Interviewer: One glutamate on the target, a CGCGG family rSAM-modified RiPP protein, is held by two loops of this nanobody.

The target's sequence is MSDTDTHDQTAEPITDEIHDNSWSANLEKPQYADDAELAVRDALVAIDHTTAGNHVNLVTHGDLGHPEEFLYDAIEREYGLDPEYVEQCGCGGHVTRVQVA

The starting nanobody is QVQLVESGGGLVQAGGSLRLSCAASGRTFSDLAFGWFRQAPGKEREFVAAIRKTLGITYYADSVKGRFTISRDNAKNTVYLQMNSLKPEDTAVYYCAAAERVLRIRLEEKYDYWGQGTQVTVSS

The two are predicted to dock like this:
């Protein structure tokens, strides 16, 4: 079922379905470029929608700087997980892997 | 140790509204995530809504989405569940639950602290 929403929703979640696989969450979209709070919100939503035994790669917009500066404390505080920095991709974004036990 | 006390339950007509409160004490409120669960007679306890400590991110069971709103007031150490458009099938004992860290926020076994419950009865 495909939902098309033509109403203005300034904070649509990055996902509303459970991912029963390892996946990558795209936090490089333009809405994230200057909004670290939205990036943190959707990173946590992505983790919350990843089943145990899988990981999610959180790809954050390079304009936000290194994710250690705005994201990792929230992940550790909320879950007790240790995010793993993976790389800065050719697109300029930063890749963090969160293993969901 | 965290203590949770629910209030605001009662009898309400179908289509009506009710607001539940959960007062928390014994630990810094802002360090807790909260959930609401409910149990109807003869049924297993089920997830209703949850709110994280980071940015107040919220989650809802499909059966209540659009009708119920969870919120938190850190200044009052209280979590609320606003229940609108109530239906007879919403009749249950509603429980407030809390944990410092919860990976799977919809799973009741991940919550460390529980209130005693408050009865909500929705009449036809």

What holds that glutamate?

Designer: The target's Glu78 forms a salt bridge with Arg52 of the nanobody's CDR2, and hydrogen bonds with Thr54 and the backbone of Val102 in CDR3. Nanobody numbering is sequential along the chain. All structures and binding effects here are computed, not measured.

Interviewer: The nanobody's Ile57 rests against the target's Arg41 and Leu44. Predict the consequence of aspartate in place of Ile57.

Designer: Probably much weaker engagement. No reliable pose emerges. A short, charged side chain likely suits this greasy stretch of helix poorly.

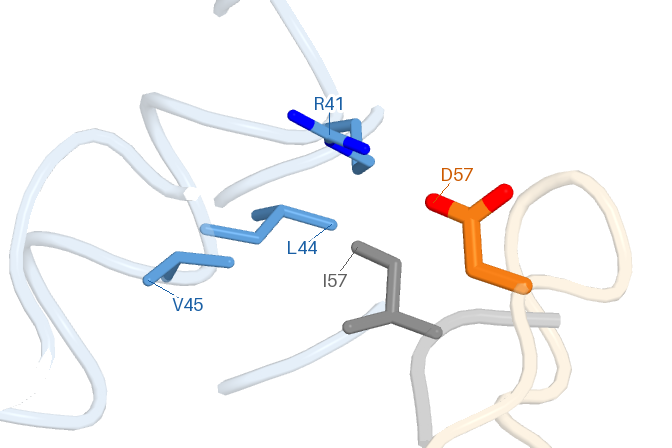
Aspartate in place of Ile57 near Arg41, Leu44 and Val45, with the old side chain gray, the new one orange and target residues blue. Each close-up shows one of several predicted models, with close polar atoms joined by dashes; only those that persist from model to model count as bonds in the text.

Interviewer: Val102 bonds to the target's Glu78, backbone to backbone. Does alanine in place of Val102 make a weaker binder?

Designer: Yes, weaker in the prediction, with an uncertain pose. Alanine keeps the backbone groups, so perhaps valine's branching helps shape the loop.

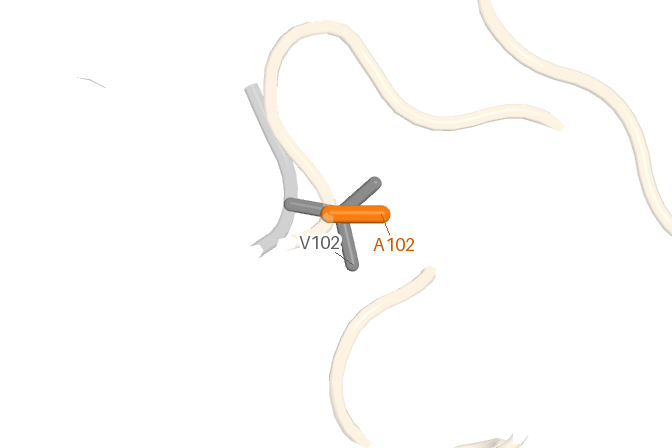
Alanine in place of Val102, with no target residue close enough to draw.

Interviewer: Tyr59 leans on the target's Asp48 and hydrogen-bonds to it. What's the effect of phenylalanine in place of Tyr59?

Designer: Negative, and strongly so in the prediction. The complex is poorly defined. Only the hydroxyl is removed, suggesting that its hydrogen bond matters.

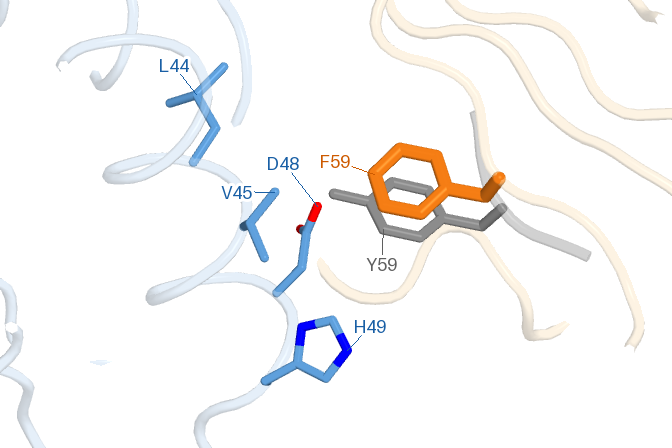
Phenylalanine in place of Tyr59, near the target's Leu44, Val45, Asp48 and His49.

Interviewer: Lys53 lies against the target's Arg77 and Glu78, bonding to Arg77's backbone despite their like charges. What do you predict for proline in place of Lys53?

Designer: Probably far weaker engagement, with no dependable pose. Proline cannot donate that bond and may distort CDR2.

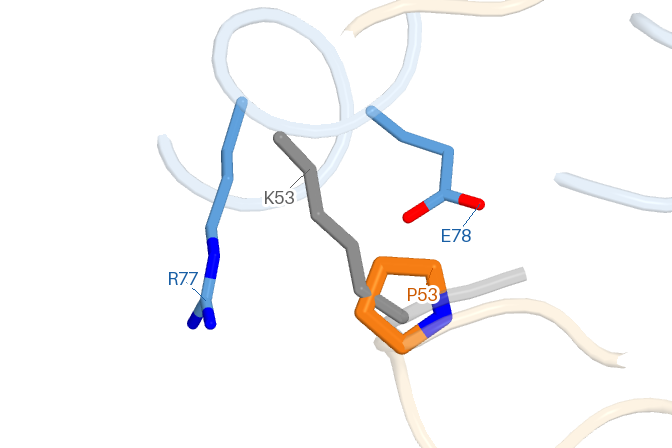
Proline in place of Lys53, beside the target's Arg77 and Glu78.

Interviewer: Arg52 pairs with the target's Asp48 and Glu78, while Leu103 touches its Tyr79 and Val100. Do serine in place of Arg52 and tyrosine in place of Leu103 together weaken binding?

Designer: Yes, the mutant is predicted to be much weaker, and its placement is unclear. Lost salt bridges or crowding by the ring could each be responsible.

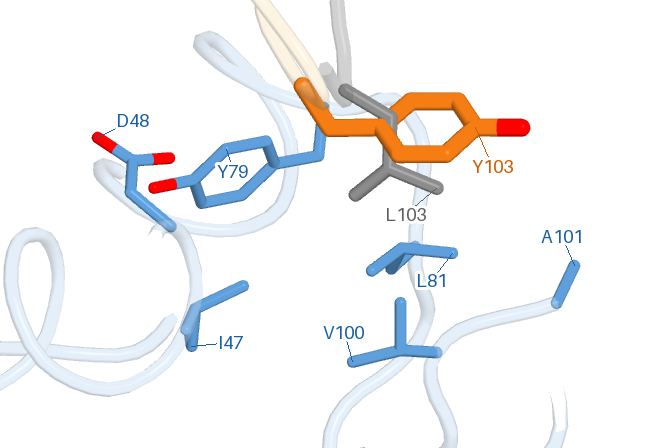
Tyrosine in place of Leu103, laid onto the earlier design's pose, near the target's Tyr79, Leu81 and Val100.

Interviewer: Arg101 lies along the target's Glu78, Tyr79 and Gly80. Briefly, the effect of serine in place of Arg101?

Designer: Sharply negative, as modelled, with no trustworthy pose. Serine is probably too small to cover that surface.

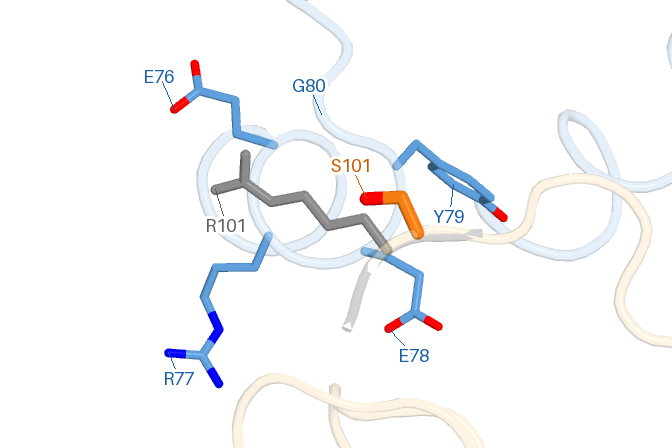
Serine in place of Arg101, beside target residues Glu76 through Gly80.

Interviewer: Val102 has its backbone bond, and Arg104 has no stable target contact. Predict the consequence of threonine in place of Val102 with isoleucine in place of Arg104.

Designer: Probably much weaker engagement. The pose is uncertain. Threonine keeps valine's branching but adds polarity, which may be unwelcome, though isoleucine could equally be at fault.

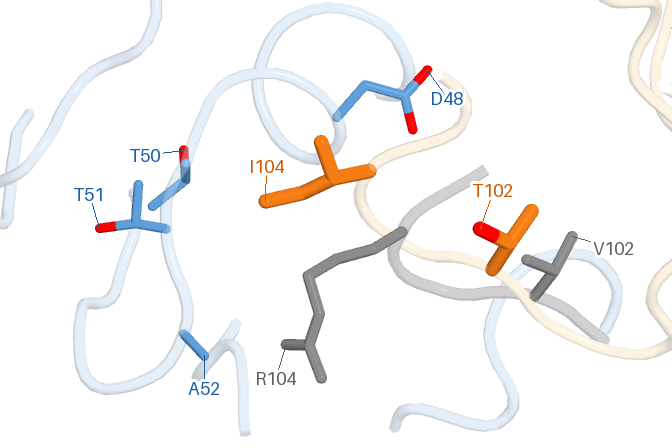
Threonine in place of Val102 and isoleucine in place of Arg104, with the target's Asp48, Thr50, Thr51 and Ala52.

Interviewer: Gly56 makes no lasting contact with the target. I wonder whether serine in place of Gly56 makes a weaker binder.

Designer: Not weaker; stronger, in fact, by prediction, so this mutant becomes the parent sequence. Serine makes no lasting contact either, but Thr54 now nestles against the target's Glu78, and Leu103 against its Leu81. Serine may steady CDR2.

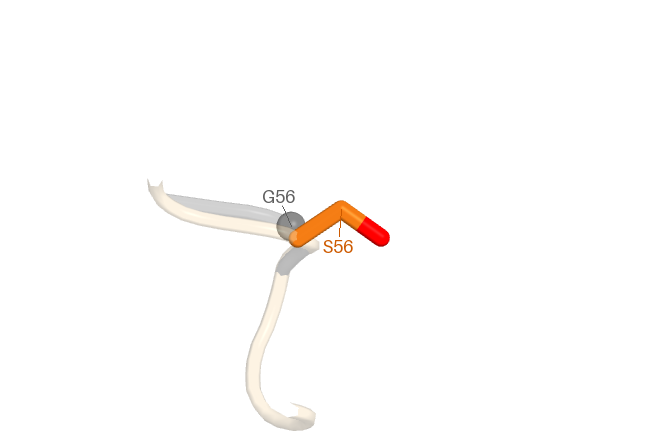
Serine in place of Gly56, with no target residue near enough to show.

Interviewer: Thr54 touches the target's Leu44 and hydrogen-bonds to Glu78, and Arg101 still lies along target residues 78 to 80. Proline in place of Thr54 with glutamine in place of Arg101?

Designer: Negative, by a large predicted margin, with no convincing pose. Proline lacks threonine's hydroxyl and backbone NH, a plausible cause, but neither substitution is isolated.

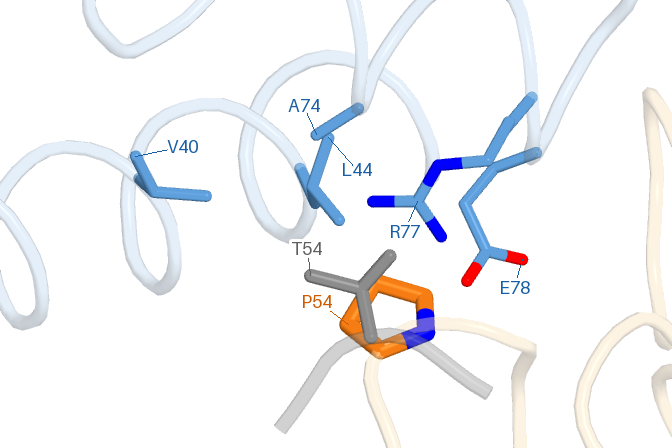
Proline in place of Thr54, laid onto the earlier design's pose, near the target's Leu44, Arg77 and Glu78.

Interviewer: In this parent sequence, Tyr59 touches the target's His49 as well as Asp48. Your prediction for arginine in place of Tyr59?

Designer: Probably far weaker engagement, and the pose is unresolved. Arginine could in principle pair with aspartate, but apparently cannot replace a ring with a precisely placed hydroxyl.

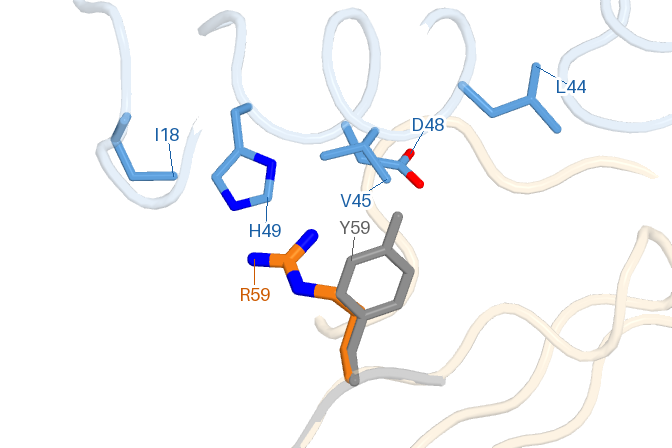
Arginine in place of Tyr59, laid onto the earlier design's pose, near the target's Asp48 and His49.

Interviewer: The nanobody's Glu100 only grazes the target's Arg77. Would tryptophan in place of Glu100 weaken binding?

Designer: Yes, greatly, according to the prediction, and no firm pose appears. So slight a contact doesn't explain that; the bulky ring might disturb CDR3.

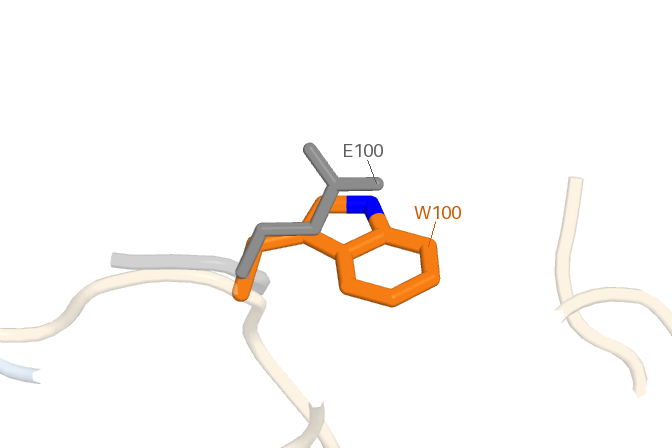
Tryptophan in place of Glu100, with no target residue within drawing range.

Interviewer: Leu103 now sits against the target's Tyr79 and Leu81. In short, what does alanine in place of Leu103 do?

Designer: The predicted effect is negative. Alanine merely brushes Tyr79. Arg52 gains a hydrogen bond to Glu78's backbone, but that seemingly cannot repay the lost hydrophobic packing.

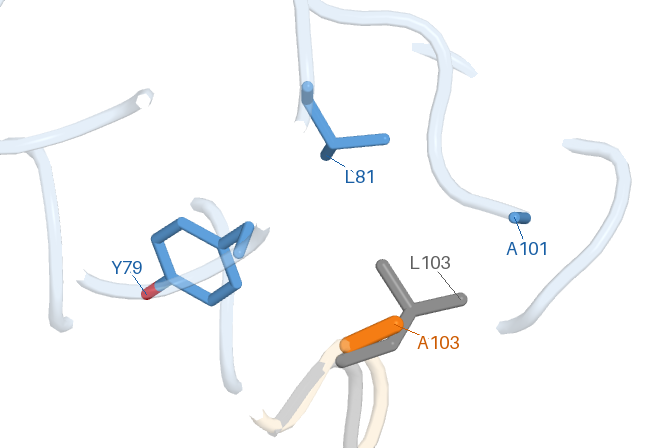
Alanine in place of Leu103, near the target's Tyr79, Leu81 and Ala101.

Interviewer: Tyr59 still meets the target's Asp48 and His49. Predict the consequence of asparagine in place of Tyr59.

Designer: Probably much weaker engagement, without a credible pose. Asparagine can hydrogen-bond but is short. Taken with phenylalanine and arginine, this suggests that both ring and hydroxyl are needed.

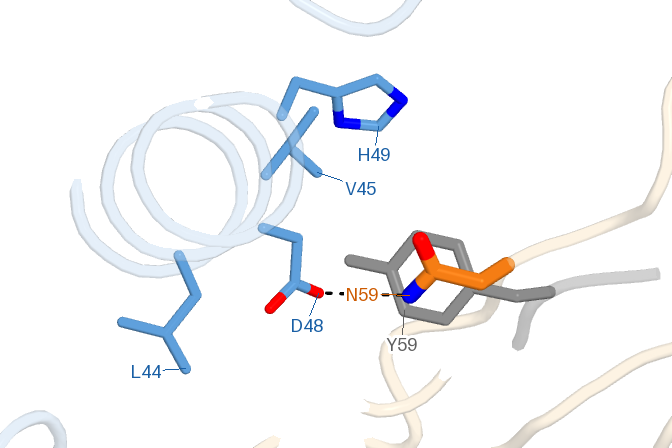
Asparagine in place of Tyr59, near the target's Leu44, Val45, Asp48 and His49.

Interviewer: Ile57 remains against the target's Arg41 and Leu44. Does glutamine in place of Ile57 give a weaker binder?

Designer: Yes, a far weaker one in the prediction. Glutamine touches Arg41 and Val45 but loses Leu44. As with aspartate, a polar group seems a poor cover for that leucine.

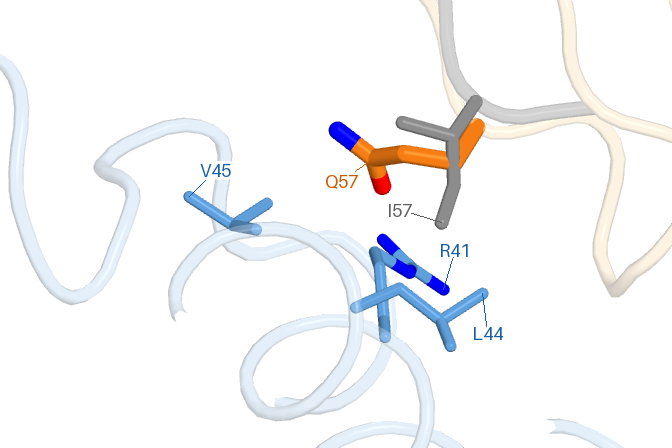
Glutamine in place of Ile57, beside the target's Arg41, Leu44 and Val45.

Interviewer: Arg101 covers the target's Glu78 through Gly80, and Glu108 has no regular contact. Tyrosine in place of Arg101 with alanine in place of Glu108?

Designer: Positive, as predicted, and both enter the parent sequence. Tyr101 lies on the target's Arg77, Tyr79 and Gly80, while Ala108 stays out of contact. The nanobody's Ser30 regains a backbone bond to Arg77, and its Arg104 and Arg106 reach the target's Ala52 and His49, respectively. A broad ring may suit this surface, but the credit cannot be divided between the substitutions.

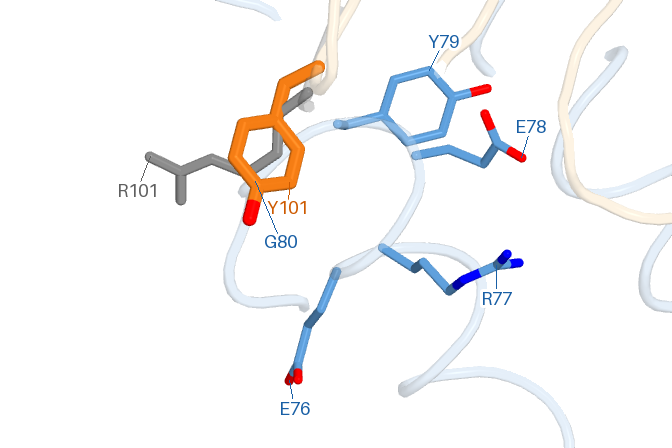
Tyrosine in place of Arg101, beside target residues Glu76 through Gly80.

Interviewer: Arg104 now rests on the target's Ala52. What do you expect from glutamine in place of Arg104?

Designer: Probably stronger engagement, so it is kept. Glutamine only skims the target's Thr50, Thr51, Ala52 and Val100, and Leu103 loses a contact with the target's Ala101. These contacts don't explain the gain.

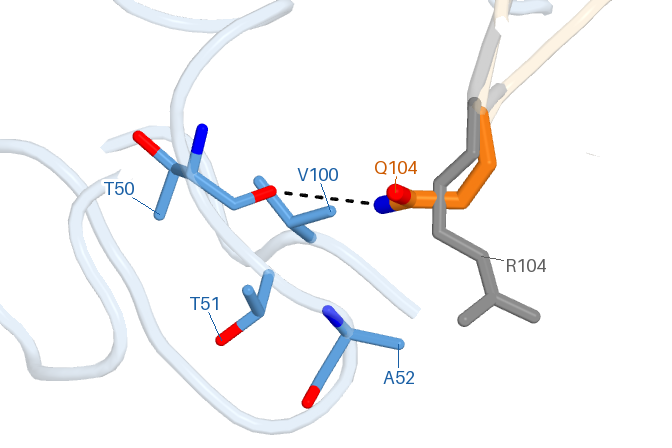
Glutamine in place of Arg104, near the target's Thr50, Thr51, Ala52 and Val100.

Interviewer: Which design is best overall?

Designer: That last mutant, carrying Ser56, Tyr101, Gln104 and Ala108. It has a confident modelled interface and is predicted to bind far better than the start.

Its sequence is QVQLVESGGGLVQAGGSLRLSCAASGRTFSDLAFGWFRQAPGKEREFVAAIRKTLSITYYADSVKGRFTISRDNAKNTVYLQMNSLKPEDTAVYYCAAAEYVLQIRLAEKYDYWGQGTQVTVSS

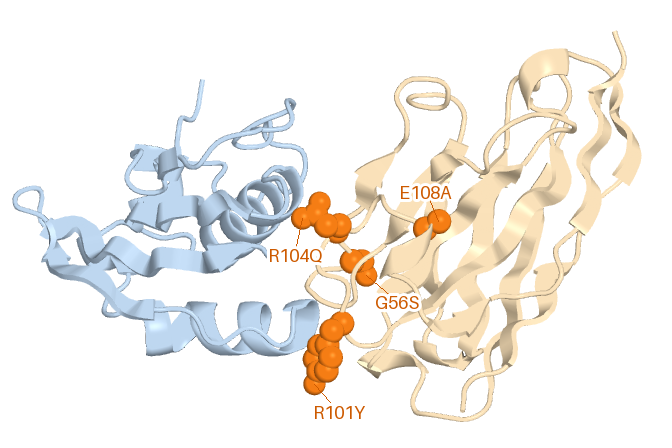
The whole final complex, target pale blue and nanobody pale orange, with side chains that differ from the start as orange spheres.

Interviewer: So what does this target want from a binder?

Designer: The predictions favor a polar network around the target's Glu78, Asp48 and Arg77, supplied by the nanobody's Arg52, Lys53, Thr54, Tyr59 and Val102 backbone, with Arg106 bonding to the target's Asp48 backbone and His49. Hydrophobic packing flanks it: Leu55 and Ile57 on the target helix bearing Arg41, and Leu103 on the target's Tyr79 and Leu81. The favored design also has a broad side chain at nanobody position 101, serine at 56 and glutamine at 104. In the nanobody, the predictions argue against polar residues at 57, replacing Tyr59, proline among CDR2's hydrogen-bonding residues, tryptophan at 100, and shrinking positions 101 to 103.